Engineer: The surface this binder covers is a helical face of the flagellar protein FliT from Halotalea alkalilenta, where a hydrophobic patch lies beside a stretch rich in arginine.

The target sequence is: MPPDSRQLVSLDLNERYRSLLARTDVMLGLAREQCWDELIDEGVGYLIQLEAVMEADIAIEEAFAVRLERRELVAKIIANDAEIRNYLRLRREELRGLMRHTDASKRAGIAYQRFQE

The starting binder, a nanobody numbered sequentially along its chain, is: EVKLVESGGGLVQPGGSLRLSCAASGSVFTLLILGWYRQTPGKQRDLVADIYSDDIIDYGDSVKGRFTISRDNTKNTVYLQMNSLKPEDTAVYYCYGENMFFQEYWGQGTQVTVSS

Here is the predicted structure of the unmutated complex.
Amino acid sequence: MPPDSRQLVSLDLNERYRSLLARTDVMLGLAREQCWDELIDEGVGYLIQLEAVMEADIAIEEAFAVRLERRELVAKIIANDAEIRNYLRLRREELRGLMRHTDASKRAGIAYQRFQE
Amino acid sequence: EVKLVESGGGLVQPGGSLRLSCAASGSVFTLLILGWYRQTPGKQRDLVADIYSDDIIDYGDSVKGRFTISRDNTKNTVYLQMNSLKPEDTAVYYCYGENMFFQEYWGQGTQVTVSS
């Protein structure tokens, strides 16, 4: 397939989607290992990259095979994104529980301190 | 980033109904949570209802069975249907959003007043 400017833009877009997919795989690994700080750090880069790719993904005249590969990459990214968000929801609910527990512990500690004083 | 704009507040009699709307704009694809909190003077903001990006919904205890949250993804709008309103529901209702980094976004608030 001979390269031209439209073909190069189309292939470059697919490379950006492959990079995005690879990042979601790293993020899934981090989520499964409960490496939350590292997941958040990767997540910042992911969201910046995702926004940039979505802005660049405007209707392009391109070969069917290139469009088919892009559709497959996007489907995998959507599936990974959904799984990552499920881990983040569970983590968010865990943090809400920890904050309620910590607040109760702080109030008990403050009351005890005042009683001793 | 993300901007949240509420509408639909007002004055209603006890037992009445109101529907609040919140339009989200900007980087809305980053949102993990959209929902509603409310605040009365001198009190902390309390959860009314949350909807996660995967459609899991949470309600505050005092509104379960009376309030319903729903979402229209084509309009990036979340709705709060409030039925069987009580004077205790009088508050400023804030649209609330939280992205995948747990960063919070708040609307300007809309007053709901329930009185005879």
């Amino acid at each position: 397939m001979p390269p031209d400017s439209r073909q190069l833009v189309s292939l470059d877009l697919n490379e950006r989607y492959r990079s995005l997919l690879a990042r979601t795989d790293v993020m899934l690994g981090l989520a499964r290992e409960q490496c939350w700080d590292e997941l958040i750090d990767e997540g910042v880069g992911y969201l910046i990259q995702l926004e940039a790719v979505m802005e660049a993904d405007i209707a392009i005249e391109e070969a069917f095979a290139v469009r088919l590969e892009r559709r497959e990459l996007v489907a995998k990214i959507i599936a990974n994104d959904a799984e990552i968000r499920n881990y983040l929801r569970l983590r968010r609910e865990e943090l809400r529980g920890l904050m309620r527990h910590t607040d109760a512990s702080k109030r008990a500690g403050i009351a005890y301190q005042r009683f001793q004083e | 980033e993300v901007k949240l704009v509420e509408s639909g507040g007002g004055l209603v009699q006890p037992g009445g109904s109101l529907r609040l709307s919140c339009a989200a704009s900007g980087s809305v694809f980053t949102l993990l949570i959209l929902g509603w909190y409310r605040q009365t003077p001198g009190k902390q903001r309390d959860l009314v209802a949350d909807i996660y990006s995967d459609d899991i919904i949470d309600y505050g205890d005092s509104v379960k069975g009376r309030f319903t949250i729903s979402r229209d993804n084509t309009k990036n709008t979340v709705y709060l249907q409030m039925n069987s309103l009580k004077p205790e529901d009088t508050a400023v209702y804030y649209c609330y959003g939280e992205n995948m980094f747990f960063q919070e976004y708040w609307g300007q608030g809309t007053q709901v007043t329930v009185s005879s």

How do the two meet?

Analyst: In the binder's CDR1, F29 lies against target L50, E51 and M54. CDR2 faces target R89, E93 and R96, while CDR3 sets M100, F101 and F102 across the patch around target L47 and L88. Every structure and every change in binding here is a prediction, not a measurement.

Engineer: Can you tell me whether binder mutation F101->W improves or worsens binding to the target?

Analyst: Worsens it, by prediction. The phenylalanine rests on target I40, G43, V44 and L47, whereas the tryptophan candidate cannot be placed reliably. The larger ring may not fit there.

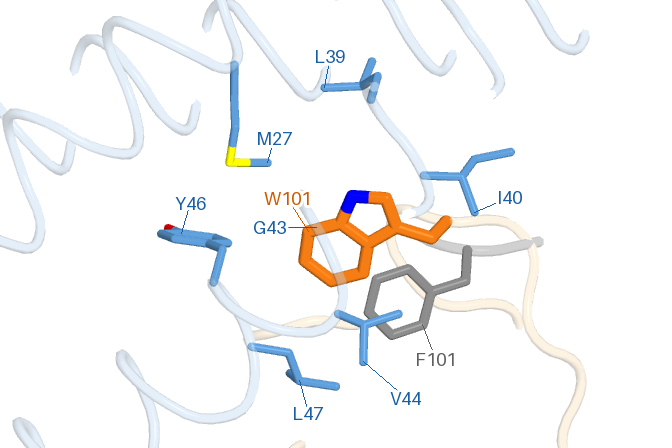
F101->W near target I40, G43, V44 and L47, with the old side chain gray, the new one orange and target residues blue. Dashes in these pictures mark polar contacts in a single prediction; some don't hold up in repeat predictions, and the text doesn't count them.

Engineer: What is your best estimate of whether D58->T strengthens, weakens or preserves binding?

Analyst: Strengthens, by this estimate. D58 in CDR2 holds a negative charge close to target E93, which is also negative. Neutral threonine only grazes E93 and R96, so the gain probably comes from relieving repulsion. This candidate becomes the parent sequence, the best so far and the base for further mutations.

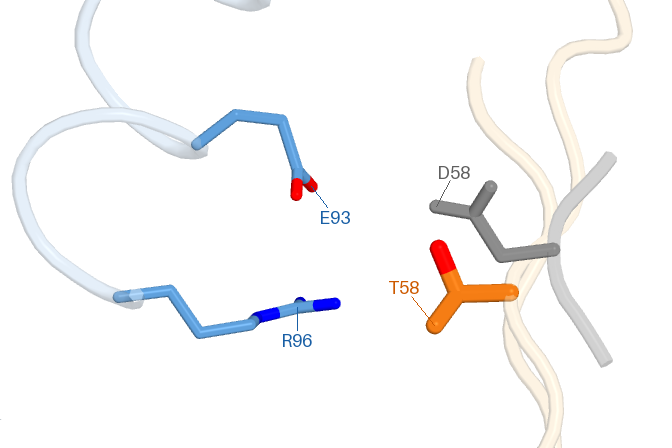
D58->T beside target E93 and R96.

Engineer: Is binding better after I33->P, or not?

Analyst: It is predicted to be far worse. I33 in CDR1 leans on target R92, and with proline no dependable pose emerges. Proline restricts the backbone and lacks an amide hydrogen, so it may distort the loop as well as remove that contact.

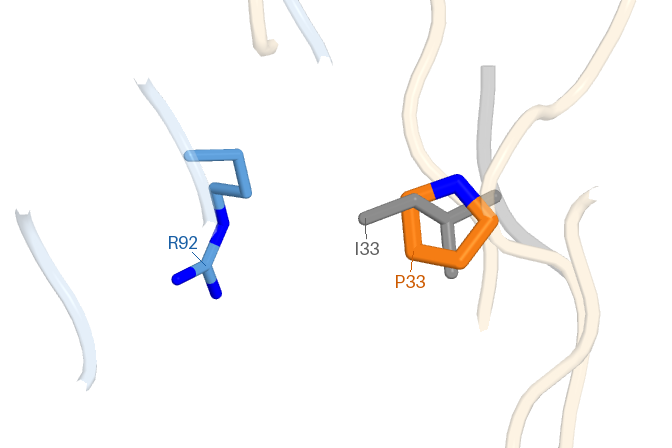
I33->P near target R92, with the candidate laid onto the parent sequence's pose.

Engineer: Evaluate the effect of S53->R on affinity for the target.

Analyst: Predicted affinity decreases sharply. The small CDR2 serine hydrogen-bonds to target R85, while the arginine candidate has no trustworthy placement. A long, positive side chain probably both crowds and repels this arginine-rich helix.

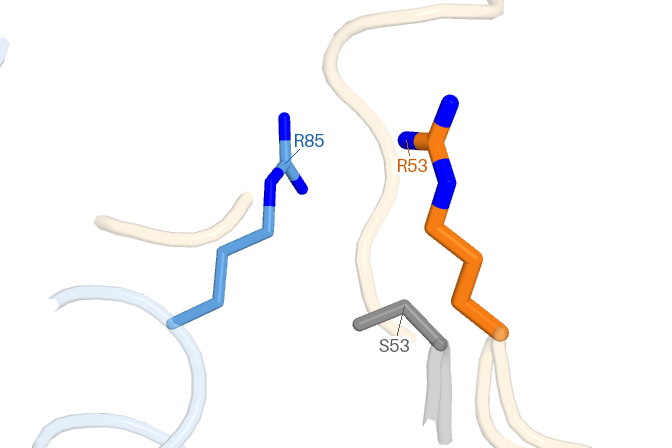
S53->R beside target R85.

Engineer: Does the M100->L candidate represent an improvement in binding?

Analyst: No; modelled binding is about the same. Leucine keeps methionine's contacts with target R85 and L88 and adds L47, while binder Y52 loses its contact with target R92. Either hydrophobic side chain seems to serve, and the parent sequence keeps methionine.

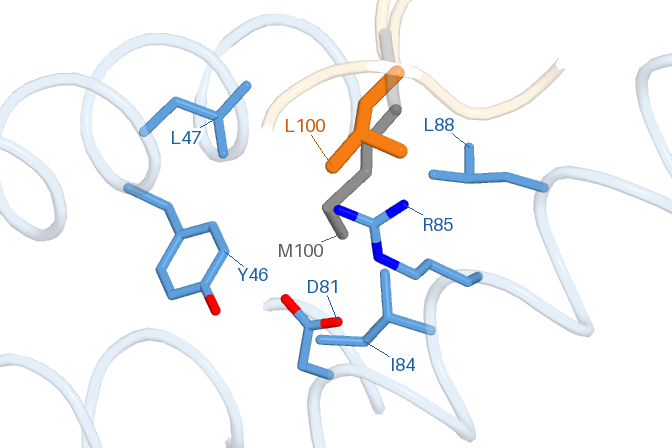
M100->L among target L47, I84, R85 and L88.

Engineer: Does I33->E improve or worsen binding?

Analyst: Worsens it greatly, in the prediction. Isoleucine's contact with target R92 goes, and glutamate finds no stable partner. The binder shifts, picking up CDR3 contacts with target V44 and L88 but losing CDR1 contacts with E51 and R85. An opposite charge nearby does not guarantee a salt bridge.

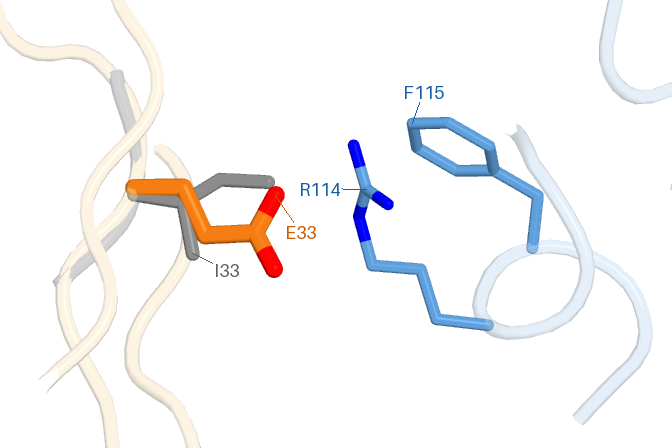
I33->E near target R114 and F115, with the old binder laid onto the new pose.

Engineer: Would you estimate that Y52->H strengthens, weakens or preserves binding?

Analyst: Weakens, by this estimate. The CDR2 tyrosine lies against target R89, R92 and E93 and hydrogen-bonds to E93. Histidine holds none of these steadily, perhaps because it is shorter. The binder moves, and although CDR3 gains contacts, the backbones of binder F29 and L31 lose their hydrogen bonds to target R85.

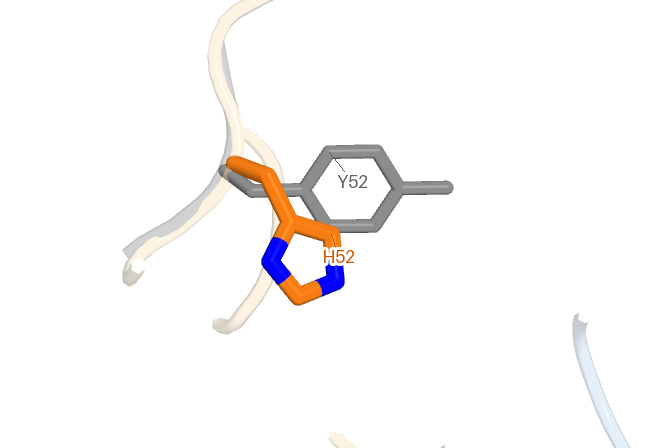
Y52->H with the old binder laid onto the new pose and no target residue near enough to draw.

Engineer: Is binding better after L32->D, or not?

Analyst: Better, yes, and by a large predicted margin. The CDR1 leucine touches target R85 and L88; aspartate stays against R85 and forms salt bridges with R85 and R89. Binder S53 gains a hydrogen bond to R89, and binder M100 and F101 reach target I84.

The CDR1 backbone bonds to R85 disappear, as does the packing of binder Y52 against target R92, but pairing an acid with neighbouring arginines appears to outweigh that. D32 joins T58 in the parent sequence.

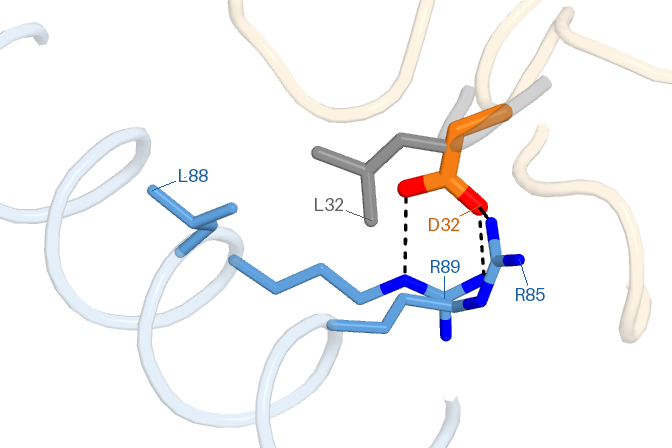
L32->D beside target R85, L88 and R89.

Engineer: Evaluate what F102->V does to affinity.

Analyst: Computed affinity decreases steeply. The CDR3 phenylalanine spans target I40, L88, R91, R92 and L95, and with valine the binder's position becomes uncertain. Valine is hydrophobic too, but probably too short to bridge those residues.

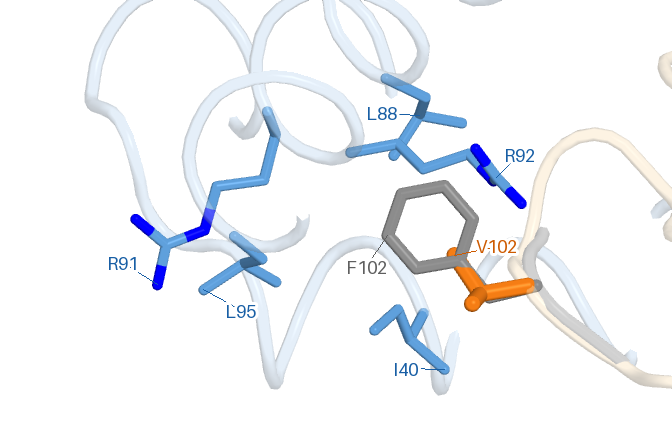
F102->V among target I40, L88, R91, R92 and L95.

Engineer: Is D32->W an improvement in binding?

Analyst: No, a predicted regression. Tryptophan lies against target R85, L88 and R89 but cannot form aspartate's salt bridges. Hydrogen bonds from binder S27 to target E51 and binder S53 to target R89 also go. Added bulk apparently does not replace the charge.

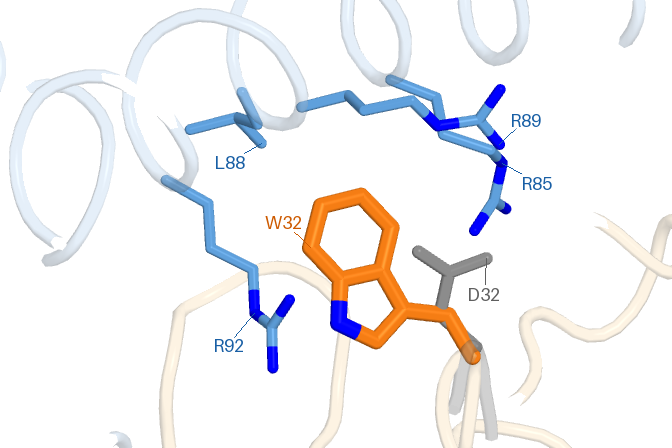
D32->W near target R85, L88, R89 and R92.

Engineer: Can you tell me whether D32->P improves or worsens binding?

Analyst: Worsens it severely, as modelled. The salt bridges to target R85 and R89 vanish, and proline makes no lasting contact. Binder S27, T30 and Y52 lose contacts too, suggesting a disturbed loop on top of the missing charge.

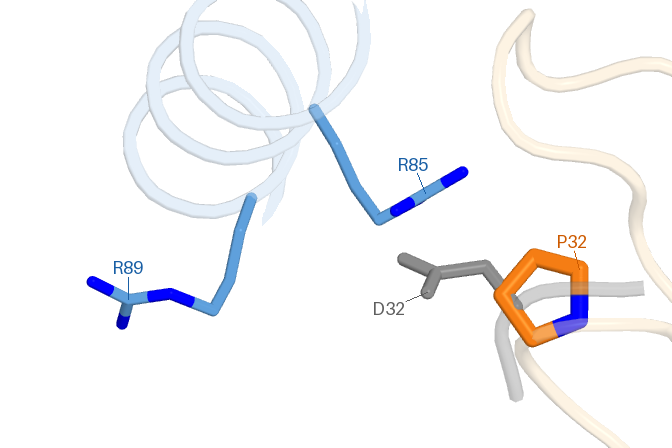
D32->P beside target R85 and R89.

Engineer: By your best estimate, does T30->S strengthen, weaken or preserve binding?

Analyst: Preserves it, by this estimate. Both side chains touch target L47 from CDR1, and binder F29 now reaches L47 as well. Threonine's extra methyl group seems dispensable, but without a clear gain the parent sequence retains T30.

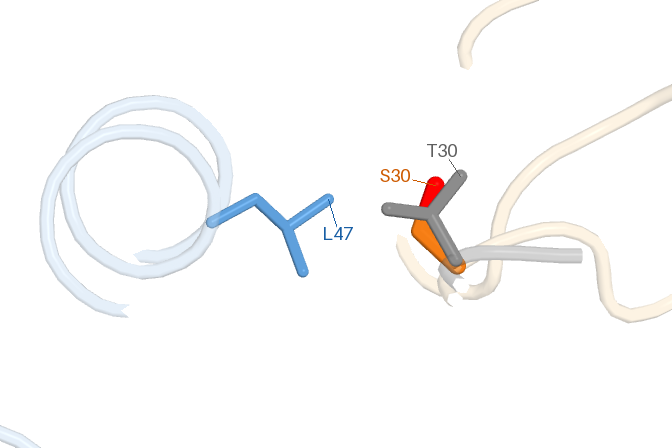
T30->S beside target L47.

Engineer: After Y52->R, is binding better or not?

Analyst: Not better; it is expected to be worse. In the parent sequence, tyrosine rests on target R89 and hydrogen-bonds to R92 and E93. Arginine still touches R89, but loses those bonds and brings like charges together. A new salt bridge from binder D32 to target R92 does not seem to compensate.

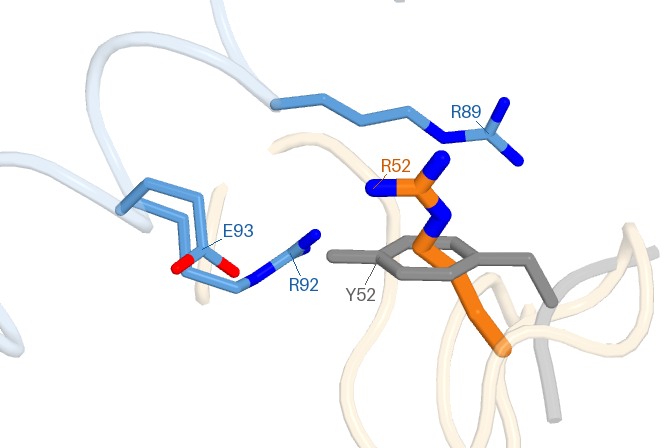
Y52->R near target R89, R92 and E93.

Engineer: Evaluate the effect of F101->G on affinity.

Analyst: Predicted affinity decreases greatly. The ring now nestles among target M27, G43, Y46, L47, I84 and L88, whereas glycine only brushes I40. The binder repositions, and despite new contacts from its M100 and F102, D32 loses the salt bridge to target R89. The ring probably anchors the wider interface.

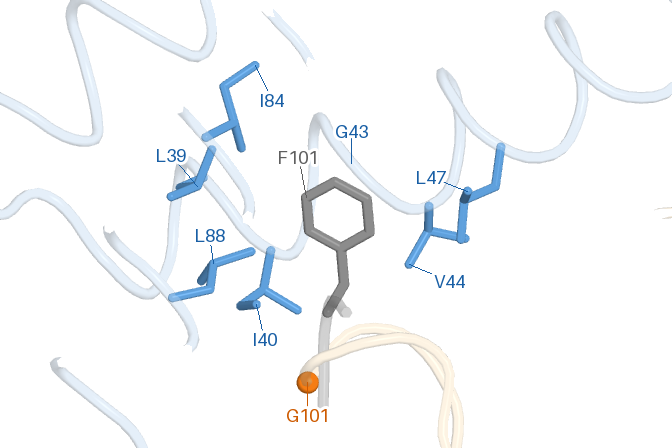
F101->G among target I40, G43, L47, I84 and L88.

Engineer: Does F101->W represent an improvement when made on the current parent sequence?

Analyst: No, a large predicted regression. Phenylalanine's seat between target L47, I84 and their neighbours gives way to no reliable binding arrangement. Together with the glycine result, this suggests a pocket that needs filling but has limited room.

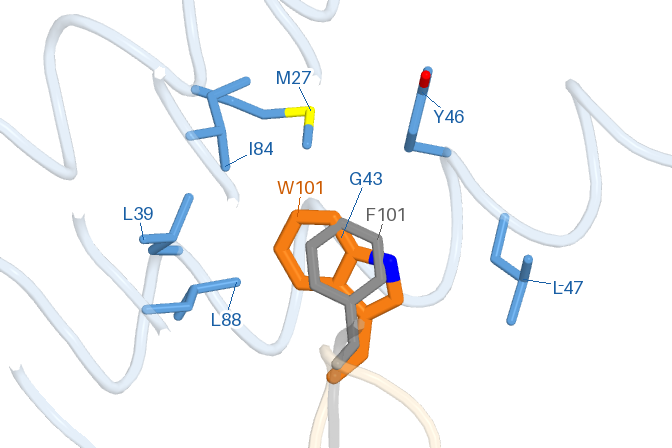
F101->W among target M27, G43, Y46, L47, I84 and L88.

Engineer: Does I33->W improve binding or worsen it?

Analyst: Worsens it by a wide margin, in the prediction. Tryptophan keeps isoleucine's contact with target R92 and adds R89, but the binder shifts. Its D32 loses the salt bridge to R89, and its S27 and T30 let go of target E51 and L47. Accommodating the ring seems to cost more elsewhere than it gains locally.

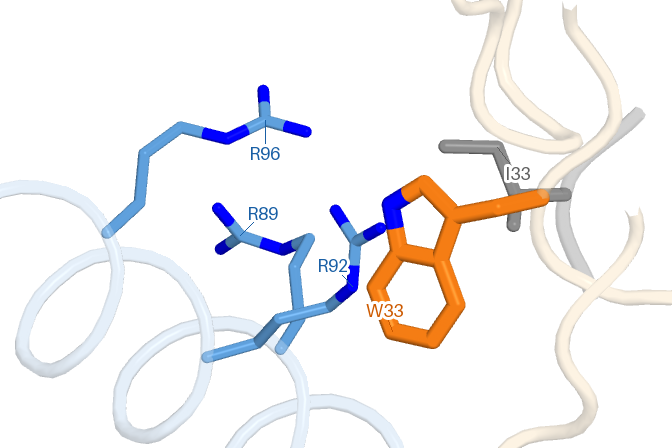
I33->W near target R89, R92 and R96.

Engineer: Could you estimate whether D32->N strengthens, weakens or preserves binding?

Analyst: Weakens it greatly, by this estimate. Asparagine offers a hydrogen bond to target R85 in place of the salt bridges to R85 and R89, and binder S53 loses its bond to R89. Because asparagine is nearly aspartate's shape but neutral, this points to charge as the important property.

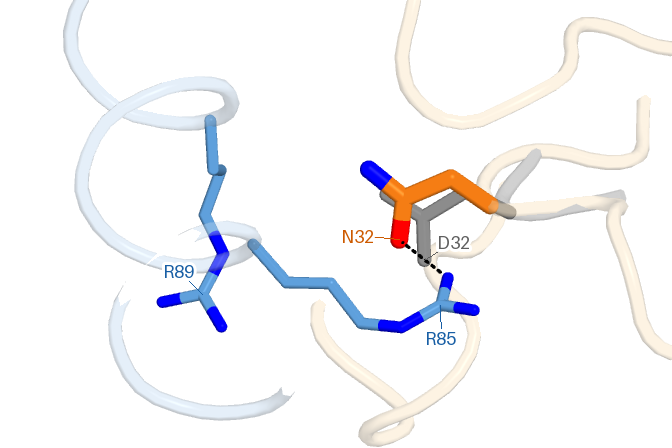
D32->N beside target R85 and R89.

Engineer: Is binding better after D32->E, or not?

Analyst: Not better; essentially unchanged, as computed. Glutamate keeps the salt bridges to target R85 and R89, though binder M100 loses contact with target D81. The site seems to tolerate extra length provided the charge remains. The parent sequence keeps D32.

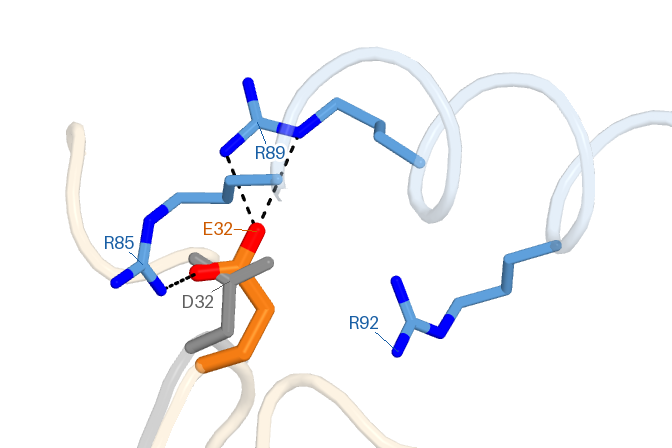
D32->E near target R85, R89 and R92.

Engineer: Which candidate is best overall?

Analyst: The one carrying D58->T and L32->D. It is predicted to bind far better than the starting nanobody, and its interface is modelled with confidence.

Its sequence is: EVKLVESGGGLVQPGGSLRLSCAASGSVFTLDILGWYRQTPGKQRDLVADIYSDDIITYGDSVKGRFTISRDNTKNTVYLQMNSLKPEDTAVYYCYGENMFFQEYWGQGTQVTVSS

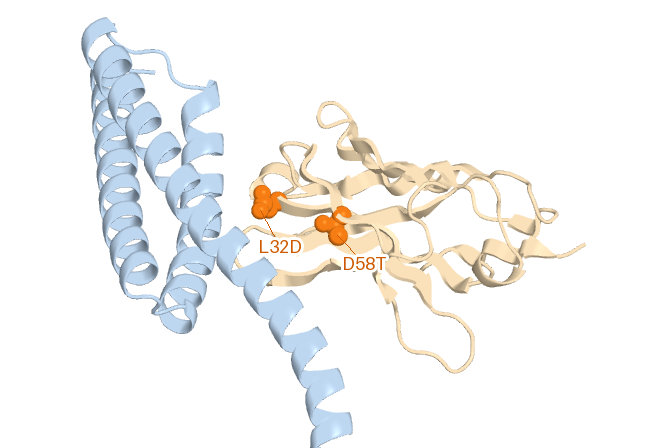
The whole final complex, with the target pale blue, the binder pale orange and the side chains from L32->D and D58->T as orange spheres.

Engineer: What does this target want from a binder?

Analyst: The predictions favor charge matched to the immediate neighbours. Binder position 32 does best with aspartate or glutamate facing target R85 and R89, while position 58, near target E93, does better with neutral threonine than with aspartate. Binder D50, D54 and E98 also pair with target arginines, though no mutation tests them.

They also favor well-fitted packing: phenylalanine at binder 101 in the hydrophobic pocket, phenylalanine at 102 across target I40, L88 and L95, isoleucine at 33 against target R92, and tyrosine at 52 for both packing and hydrogen bonding. There is some freedom at binder 30, which accepts serine, and at 100, which accepts leucine.

On the binder, the predictions argue against arginine at 52 or 53, histidine at 52, proline at 32 or 33, glutamate or tryptophan at 33, tryptophan at 101, much smaller side chains at 101 or 102, and giving up the negative charge at 32.